Engineer: The target is the ricin B-type lectin domain of human lymphocyte antigen 75: NDPFTIVHGNTGKCIKPVYGWIVADDCDETEDKLWKWVSQHRLFHLHSQKCLGLDITKSVNELRMFSCDSSAMLWWKCEHHSLYGAARYRLALKDGHGTAISNASDVWKKGGSEESLCDQPYHE

The starting nanobody, numbered sequentially like the target, is: QLQLVESGGGLVQAGGSMRLSCAASRNFGIILMGWHRQAPGKQRELVAKISDESIYYADSVKGRFTISRDNTKNTVYLQMNSLKVEDTAVYYCAAFTDGSVDYYWGQGTQVTVSS

Co-folded model of the target and the binder:
Amino acid sequence: NDPFTIVHGNTGKCIKPVYGWIVADDCDETEDKLWKWVSQHRLFHLHSQKCLGLDITKSVNELRMFSCDSSAMLWWKCEHHSLYGAARYRLALKDGHGTAISNASDVWKKGGSEESLCDQPYHE
Amino acid sequence: QLQLVESGGGLVQAGGSMRLSCAASRNFGIILMGWHRQAPGKQRELVAKISDESIYYADSVKGRFTISRDNTKNTVYLQMNSLKVEDTAVYYCAAFTDGSVDYYWGQGTQVTVSS
């Protein structure tokens, strides 16, 4: 379960959190761009030691970093190059910022590896 | 398992009003309820949602529709005023719980607005 970058296939950029919000940046393997799958479908960010989450209780859905406590809002599933979060909103980039919308066509890849991003080490 | 039962749909003249209701089978664990709609040939779209934190309305219904809830009965309502032909759709109640990663959906209720 080696750390990996999460690459936006449409732009070739990698995502990282900046002040808890998700942005796209040039890809490299610095810790601020490294992620791991952890149990309960969570995407763990090495540098911040936090998990990616989607808070759908706000008037506008908030894609940001959370403490890795258990929550359905920290749930992510990868299918056919798409990343689905809470209520099956799909991870997307808009103007270089991470968001989640119901009809995104964004393609997501694991960087620096022949493994698919959808190869999760935990099955639930 | 959570079950959602919608009521209140039907036929209404443009400019008229209609109220939809959705009752949930359980009262605990629900953190968000809302209404989506699907017009013929279109994708399902979010109309309104309500949580302890906030209320949201799609731009196309803002000012005309009001979502509200009765937490003692785990029931959500959608008051639809100034209805337009474009509001014609199957309306689906949705709930998101702390114990599930997907929405629970109702069966849908048809709303038809005639000119």

Analyst: All structures and effects here come from computation, with none measured in an experiment.

Engineer: What does S100I in the binder's CDR3 do?

Analyst: Predicted affinity is lower, so the starting design stays as the template. The serine only grazes target A72, and with isoleucine the binder cannot be placed reliably. That faint contact does not explain the loss.

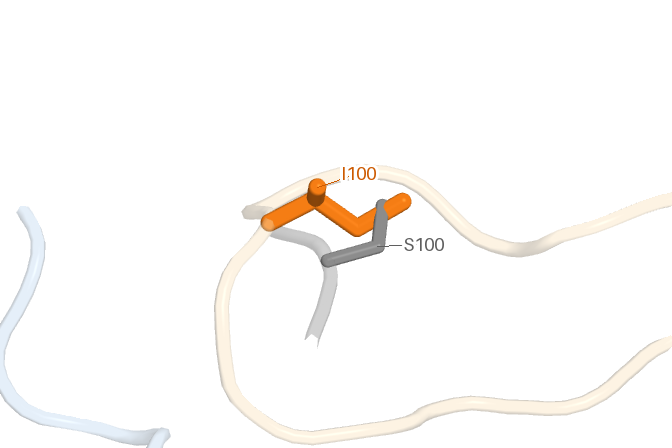
S100I, with the old side chain gray and the new one orange; target residues, blue in other close-ups, are too distant to be drawn. Dashes in these pictures mark polar contacts in a single prediction; the text counts only contacts that most of the models share.

Engineer: And D98Y, in the same loop?

Analyst: It is a large predicted loss and is dropped. The aspartate sits at the fringe of target S71 and A72. The tyrosine variant has no dependable binding pose, so trouble fitting the ring is only a guess.

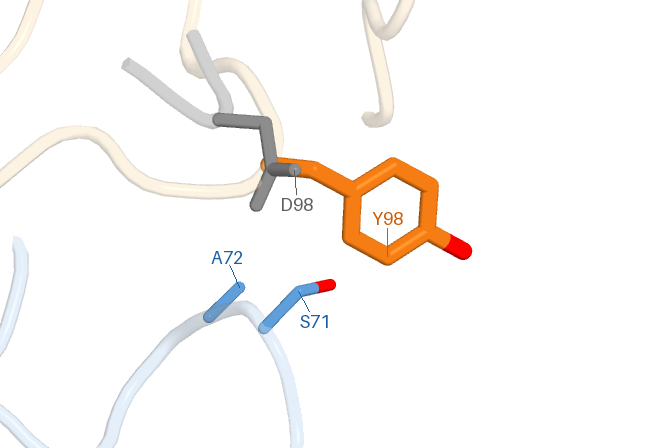
D98Y beside target S71 and A72.

Engineer: What about Y56T+F96L, in CDR2 and CDR3?

Analyst: The pair gives a slight predicted gain and becomes the template. Threonine rests against target S59, as tyrosine does. Leucine keeps the phenylalanine's contact with target I56 but gives up A72, A86 and A87, and hydrogen bonds to target N61 and S59 disappear elsewhere. These contacts do not explain the gain, and neither swap can be credited alone.

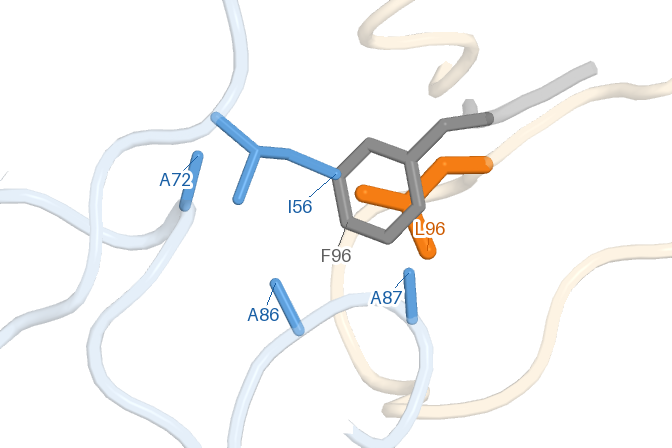
F96L with target I56, A72, A86 and A87.

Engineer: How does E53W+Y103G, in those same loops, fare?

Analyst: It is far less likely to bind, by the model, and the template stands. Binder E53 lies against target T57, and binder Y103 against target A87. With bulk added at one site and a ring removed at the other, the pose becomes uncertain. Either swap could be responsible.

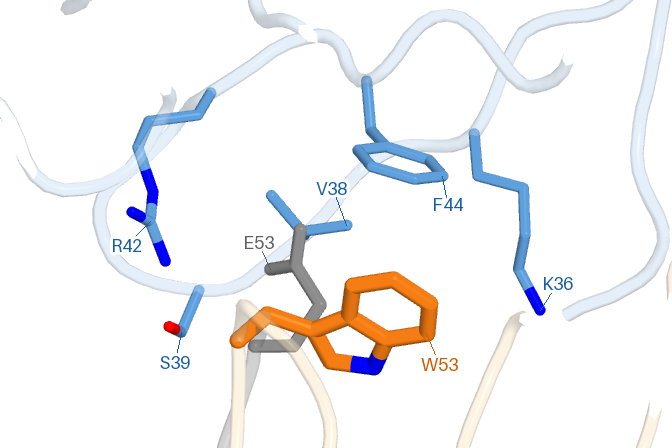
E53W, with the old binder overlaid on the new pose, near target K36, V38, S39, R42 and F44.

Engineer: And S51Y+E53V, both in CDR2?

Analyst: Predicted affinity is much lower, so neither is kept. Both original residues touch target T57, and the serine hydrogen-bonds to its backbone. No convincing complex emerges for the variant. Tyrosine may be too large so near that backbone, but its effect is not isolated.

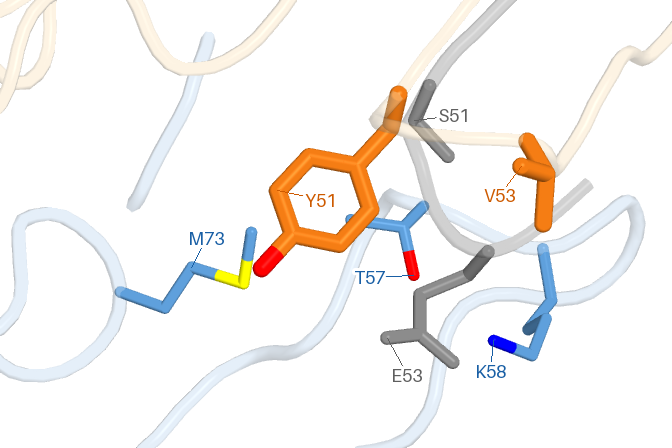
S51Y+E53V with target T57, K58 and M73.

Engineer: Further along CDR2, what comes of S54G+I55T?

Analyst: The pair is predicted to be tolerated, without replacing the template. Glycine loses the serine's hydrogen bond to the target T57 backbone, and binder position 55 has no lasting contact either way. Binder S51 also releases that backbone while binder T56 bonds to it, which may compensate.

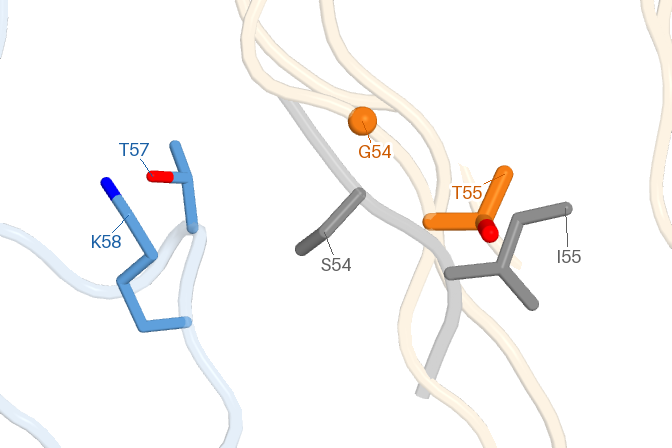
S54G+I55T with target T57 and K58.

Engineer: What does S100I do now that the template carries Y56T+F96L?

Analyst: Predicted affinity is essentially unchanged, and serine stays. Where serine just brushes target W75, isoleucine hydrogen-bonds to it through its own backbone. Binder L96 gains target A86, but binder K49 loses its bond to the target K58 backbone. The same swap can evidently fare differently on different templates.

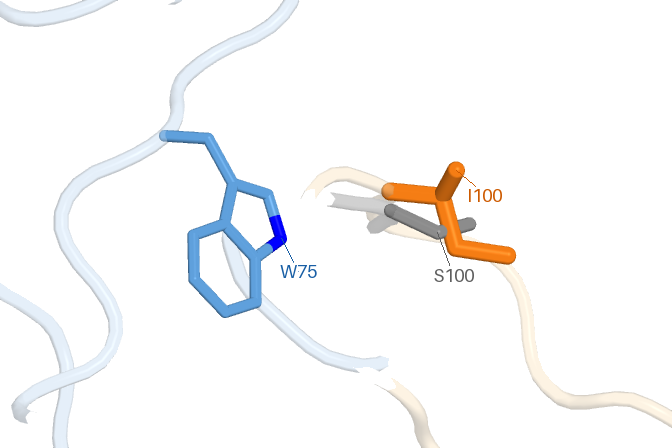
S100I beside target W75.

Engineer: What about I31W in CDR1?

Analyst: It is predicted to be advantageous and joins the template. Isoleucine touches only target A72, whereas tryptophan spreads across T57, A72, M73 and A86. Its longer reach onto this largely nonpolar surface plausibly helps. Meanwhile, binder T56 takes over from S51 in bonding to the target T57 backbone.

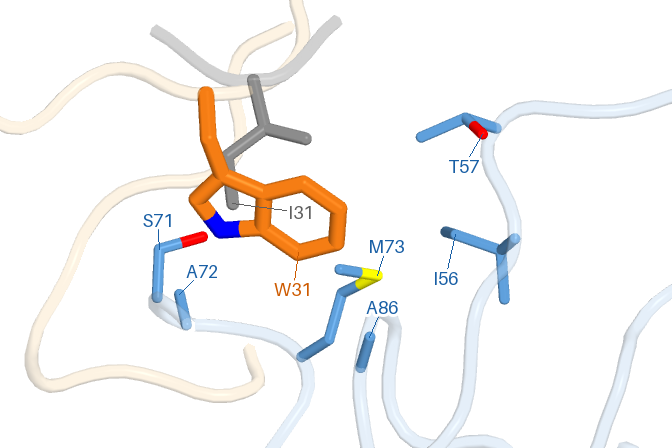
I31W among target I56, T57, S71, A72, M73 and A86.

Engineer: With that tryptophan in place, how does D98Y do?

Analyst: There is no real predicted change, so it is left out. Aspartate has no stable contact here. Tyrosine lies against target S71 and W75 and hydrogen-bonds to the S71 backbone, while binder D102 gains a salt bridge to target K77. Extra contacts need not raise predicted affinity.

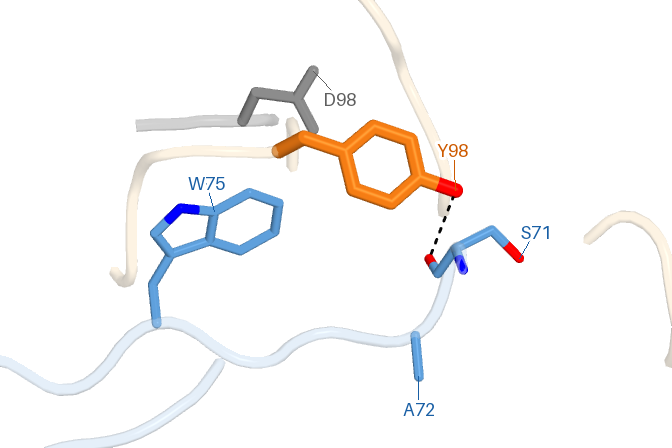
D98Y with target S71, A72 and W75.

Engineer: And reversing the charge, with D98R?

Analyst: The variant is about as likely to bind, by the model, and the template holds. Arginine reaches target W75, which aspartate does not. However, binder W31 loses target A86, and binder L96 trades target I56 and A87 for M73 and A86. These shifts may cancel out.

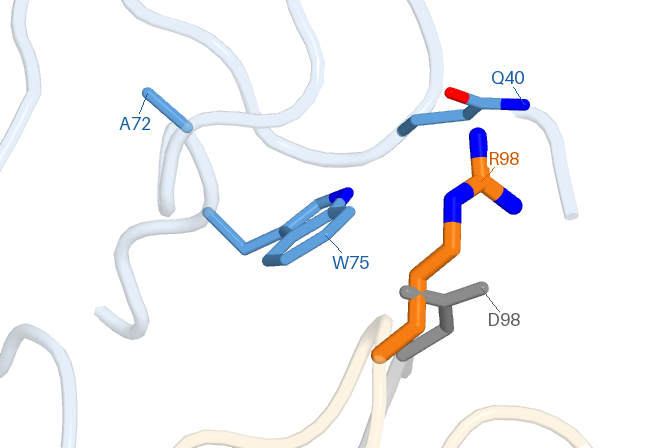
D98R with target Q40, A72 and W75.

Engineer: What happens with S100L?

Analyst: It is predicted to be severely damaging and is discarded. Leucine, like serine, hardly meets target W75, so the local contacts offer no explanation. Elsewhere, binder W31 moves from target T57 and A86 toward S71, and CDR2 rearranges its hold on target T57, suggesting an indirect cost.

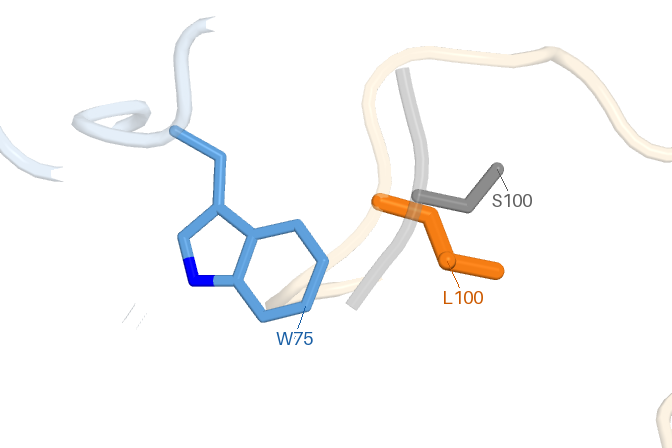
S100L beside target W75.

Engineer: What about Y103A, late in CDR3?

Analyst: Predicted affinity is far lower, and tyrosine stays. Its ring sits against target A87, and cutting it back to a methyl group leaves no trustworthy pose. A large side chain seems to matter here, which also fits the earlier variant containing Y103G.

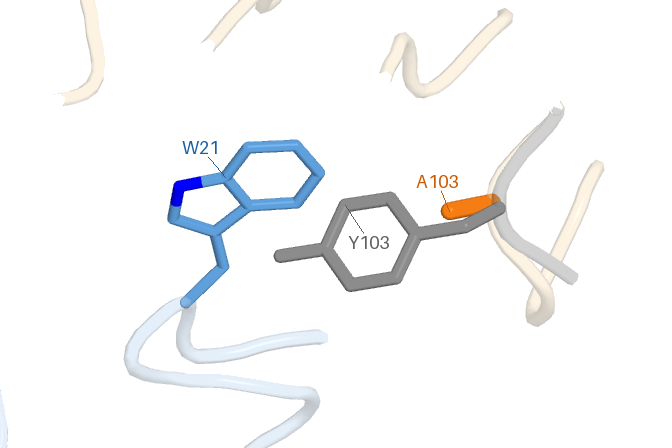
Y103A, with the old binder overlaid on the new pose, near target W21.

Engineer: And nearby V101M?

Analyst: That is a large predicted loss, so it is not kept. Valine nestles among target W75, K77, Y84 and G85, with backbone-to-backbone hydrogen bonds to A87 and R88. Methionine retains all of this and adds target W76, though binder W31 loses target A86. The contacts hardly explain so large a drop; compact, branched valine may fit with less strain than a long, flexible chain.

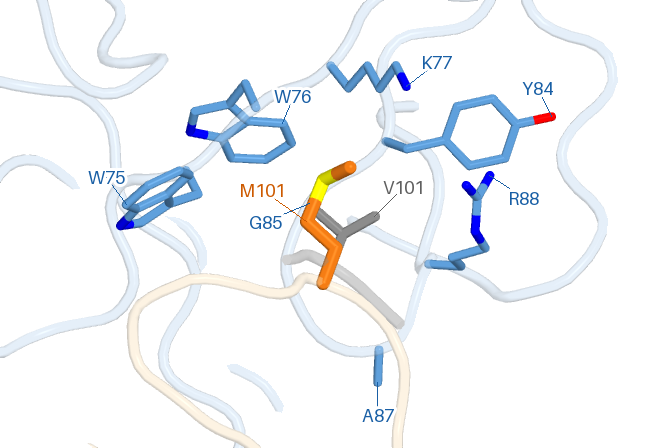
V101M among target W75, W76, K77, Y84, G85, A87 and R88.

Engineer: Back in CDR1, what does W31Q do?

Analyst: The variant is more likely to bind, by the model, and becomes the template. Of the tryptophan's contacts, glutamine keeps only target M73, while binder L96 picks up target M73 and A86 and lets go of A87. The big ring is therefore dispensable. Both tryptophan and glutamine reach target M73, unlike isoleucine, and the slimmer glutamine may leave the leucine more room.

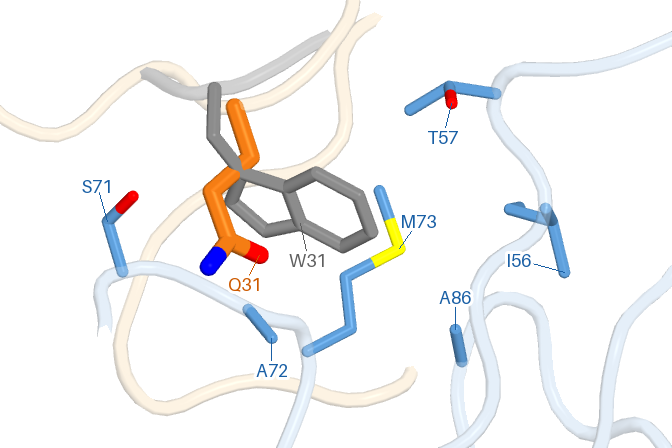
W31Q among target I56, T57, S71, A72, M73 and A86.

Engineer: How about a larger ring in CDR3, with Y103W?

Analyst: It is predicted to be tolerated, with no advantage, so tyrosine remains. Tryptophan meets target A87 just as tyrosine does, suggesting that either aromatic ring serves. Binder L96 regains target A87, but it loses target A86, and both it and binder Q31 slip off target M73.

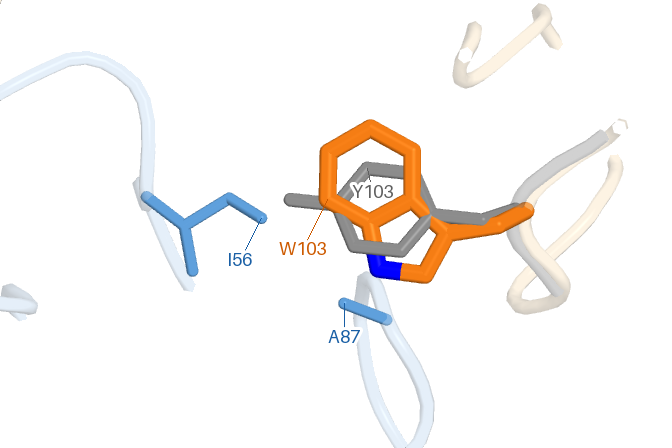
Y103W with target I56 and A87.

Engineer: And V101Y?

Analyst: By the model, binding is far less likely, and valine is retained. Its contacts around target W75 and G85 and its backbone pairing give way to an unreliable pose. Together with the methionine result, this suggests that the site suits a small side chain.

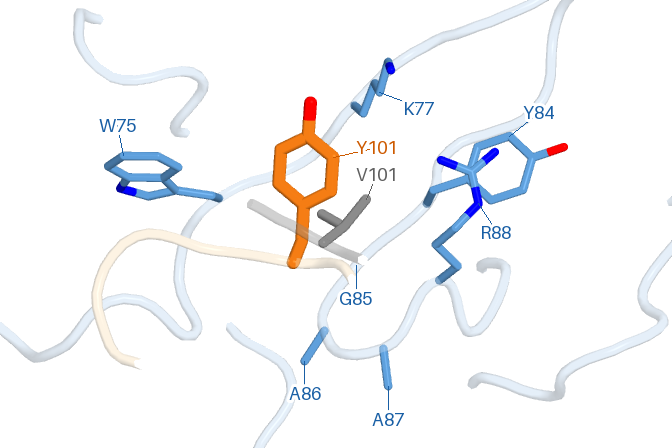
V101Y among target W75, K77, Y84, G85, A86, A87 and R88.

Engineer: What does D98R do on the template with Q31?

Analyst: Predicted affinity is slightly higher, and the swap is carried forward. Arginine again lies against target W75, where aspartate has no steady partner, and this time the other contacts hold. Its long, positively charged side chain suits an aromatic face, perhaps giving a small benefit that the earlier rearrangement masks.

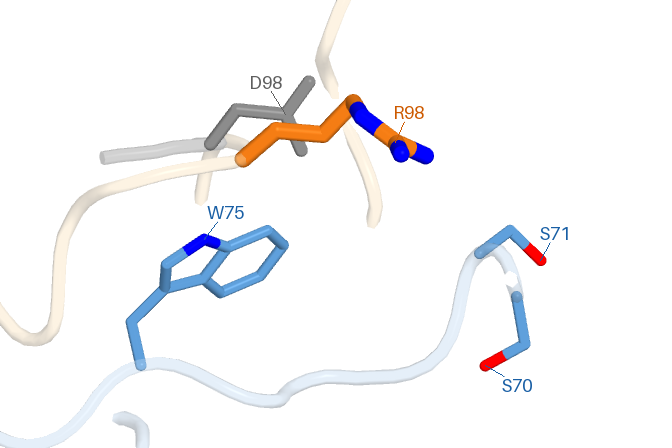
D98R with target S70, S71 and W75.

Engineer: What about S54L in CDR2?

Analyst: It is a predicted loss, so serine stays. Leucine touches target T57 and K58 but gives up the serine's hydrogen bond to the T57 backbone, and binder L32 loses contact with target T57. Since the tolerated glycine variant also lacks that bond, leucine's bulk may be the greater problem.

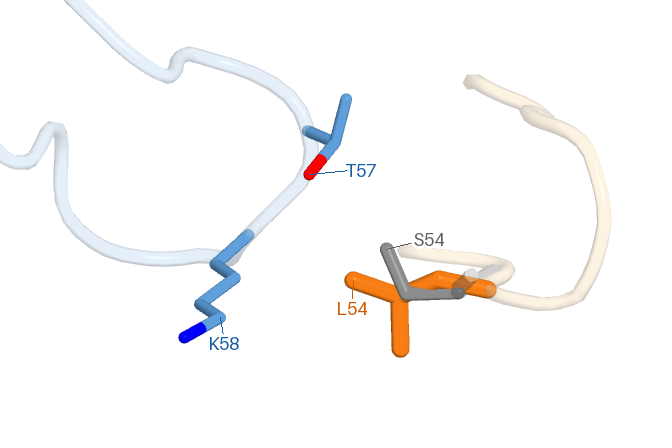
S54L with target T57 and K58.

Engineer: And Y103M in CDR3?

Analyst: The swap is predicted to be damaging and is set aside. Methionine still touches target A87, but binder D102 loses its salt bridge to target K77, and binder R98 leaves target W75 for Q40. A flat ring, whether tyrosine or tryptophan, may brace the loop better than a flexible chain.

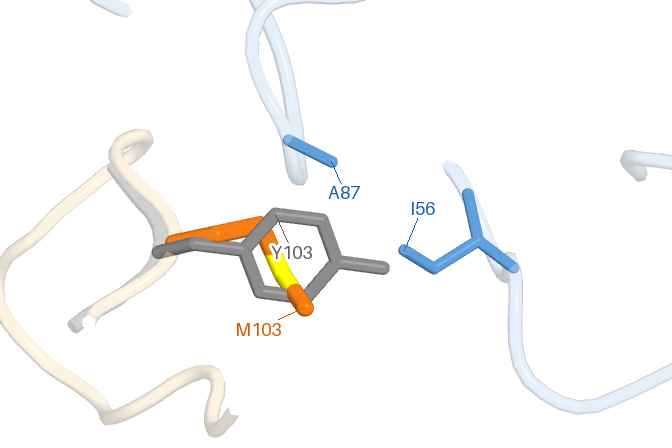
Y103M with target I56 and A87.

Engineer: Which design comes out best overall?

Analyst: The template carrying I31Q+Y56T+F96L+D98R. Its predicted affinity is far higher than that of the starting design, and its interface is modelled with confidence. Its sequence is: QLQLVESGGGLVQAGGSMRLSCAASRNFGIQLMGWHRQAPGKQRELVAKISDESITYADSVKGRFTISRDNTKNTVYLQMNSLKVEDTAVYYCAALTRGSVDYYWGQGTQVTVSS

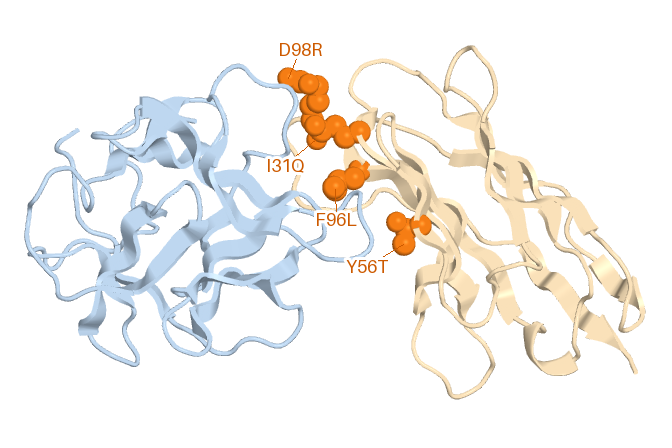
The whole final complex, with the target pale blue, the binder pale orange and the side chains that differ from the start as orange spheres.

Engineer: So what does this target want from a binder?

Analyst: The predictions favor a CDR3 that pairs its backbone with target A87 and R88, using a compact valine at binder position 101 against target W75, W76, K77 and G85. Beside it, binder D102 forms salt bridges with target K77 and R88, though no swap tests it. Binder position 103 does best with an aromatic ring against target A87, and arginine at 98 can add a little against target W75.

The nonpolar patch around target I56, M73 and A86 is covered by binder L32 and L96. At binder position 31, glutamine is preferred over tryptophan, and tryptophan over isoleucine. In the final model, that glutamine touches target M73 and W75 and hydrogen-bonds to the S71 backbone. CDR2 supplies polar partners for the target backbone from I56 to K58 through binder K49 and S54, with the small S51 and T56 alongside.

The predictions argue against enlarging binder V101, removing the ring at 103, or putting leucine at 54 or 100. Large aromatics at binder positions 51 and 53 are also suspect, although they appear only in paired swaps. Effects at binder positions 98 and 100 depend on the template, so a swap there is best judged together with what it changes across the rest of the interface.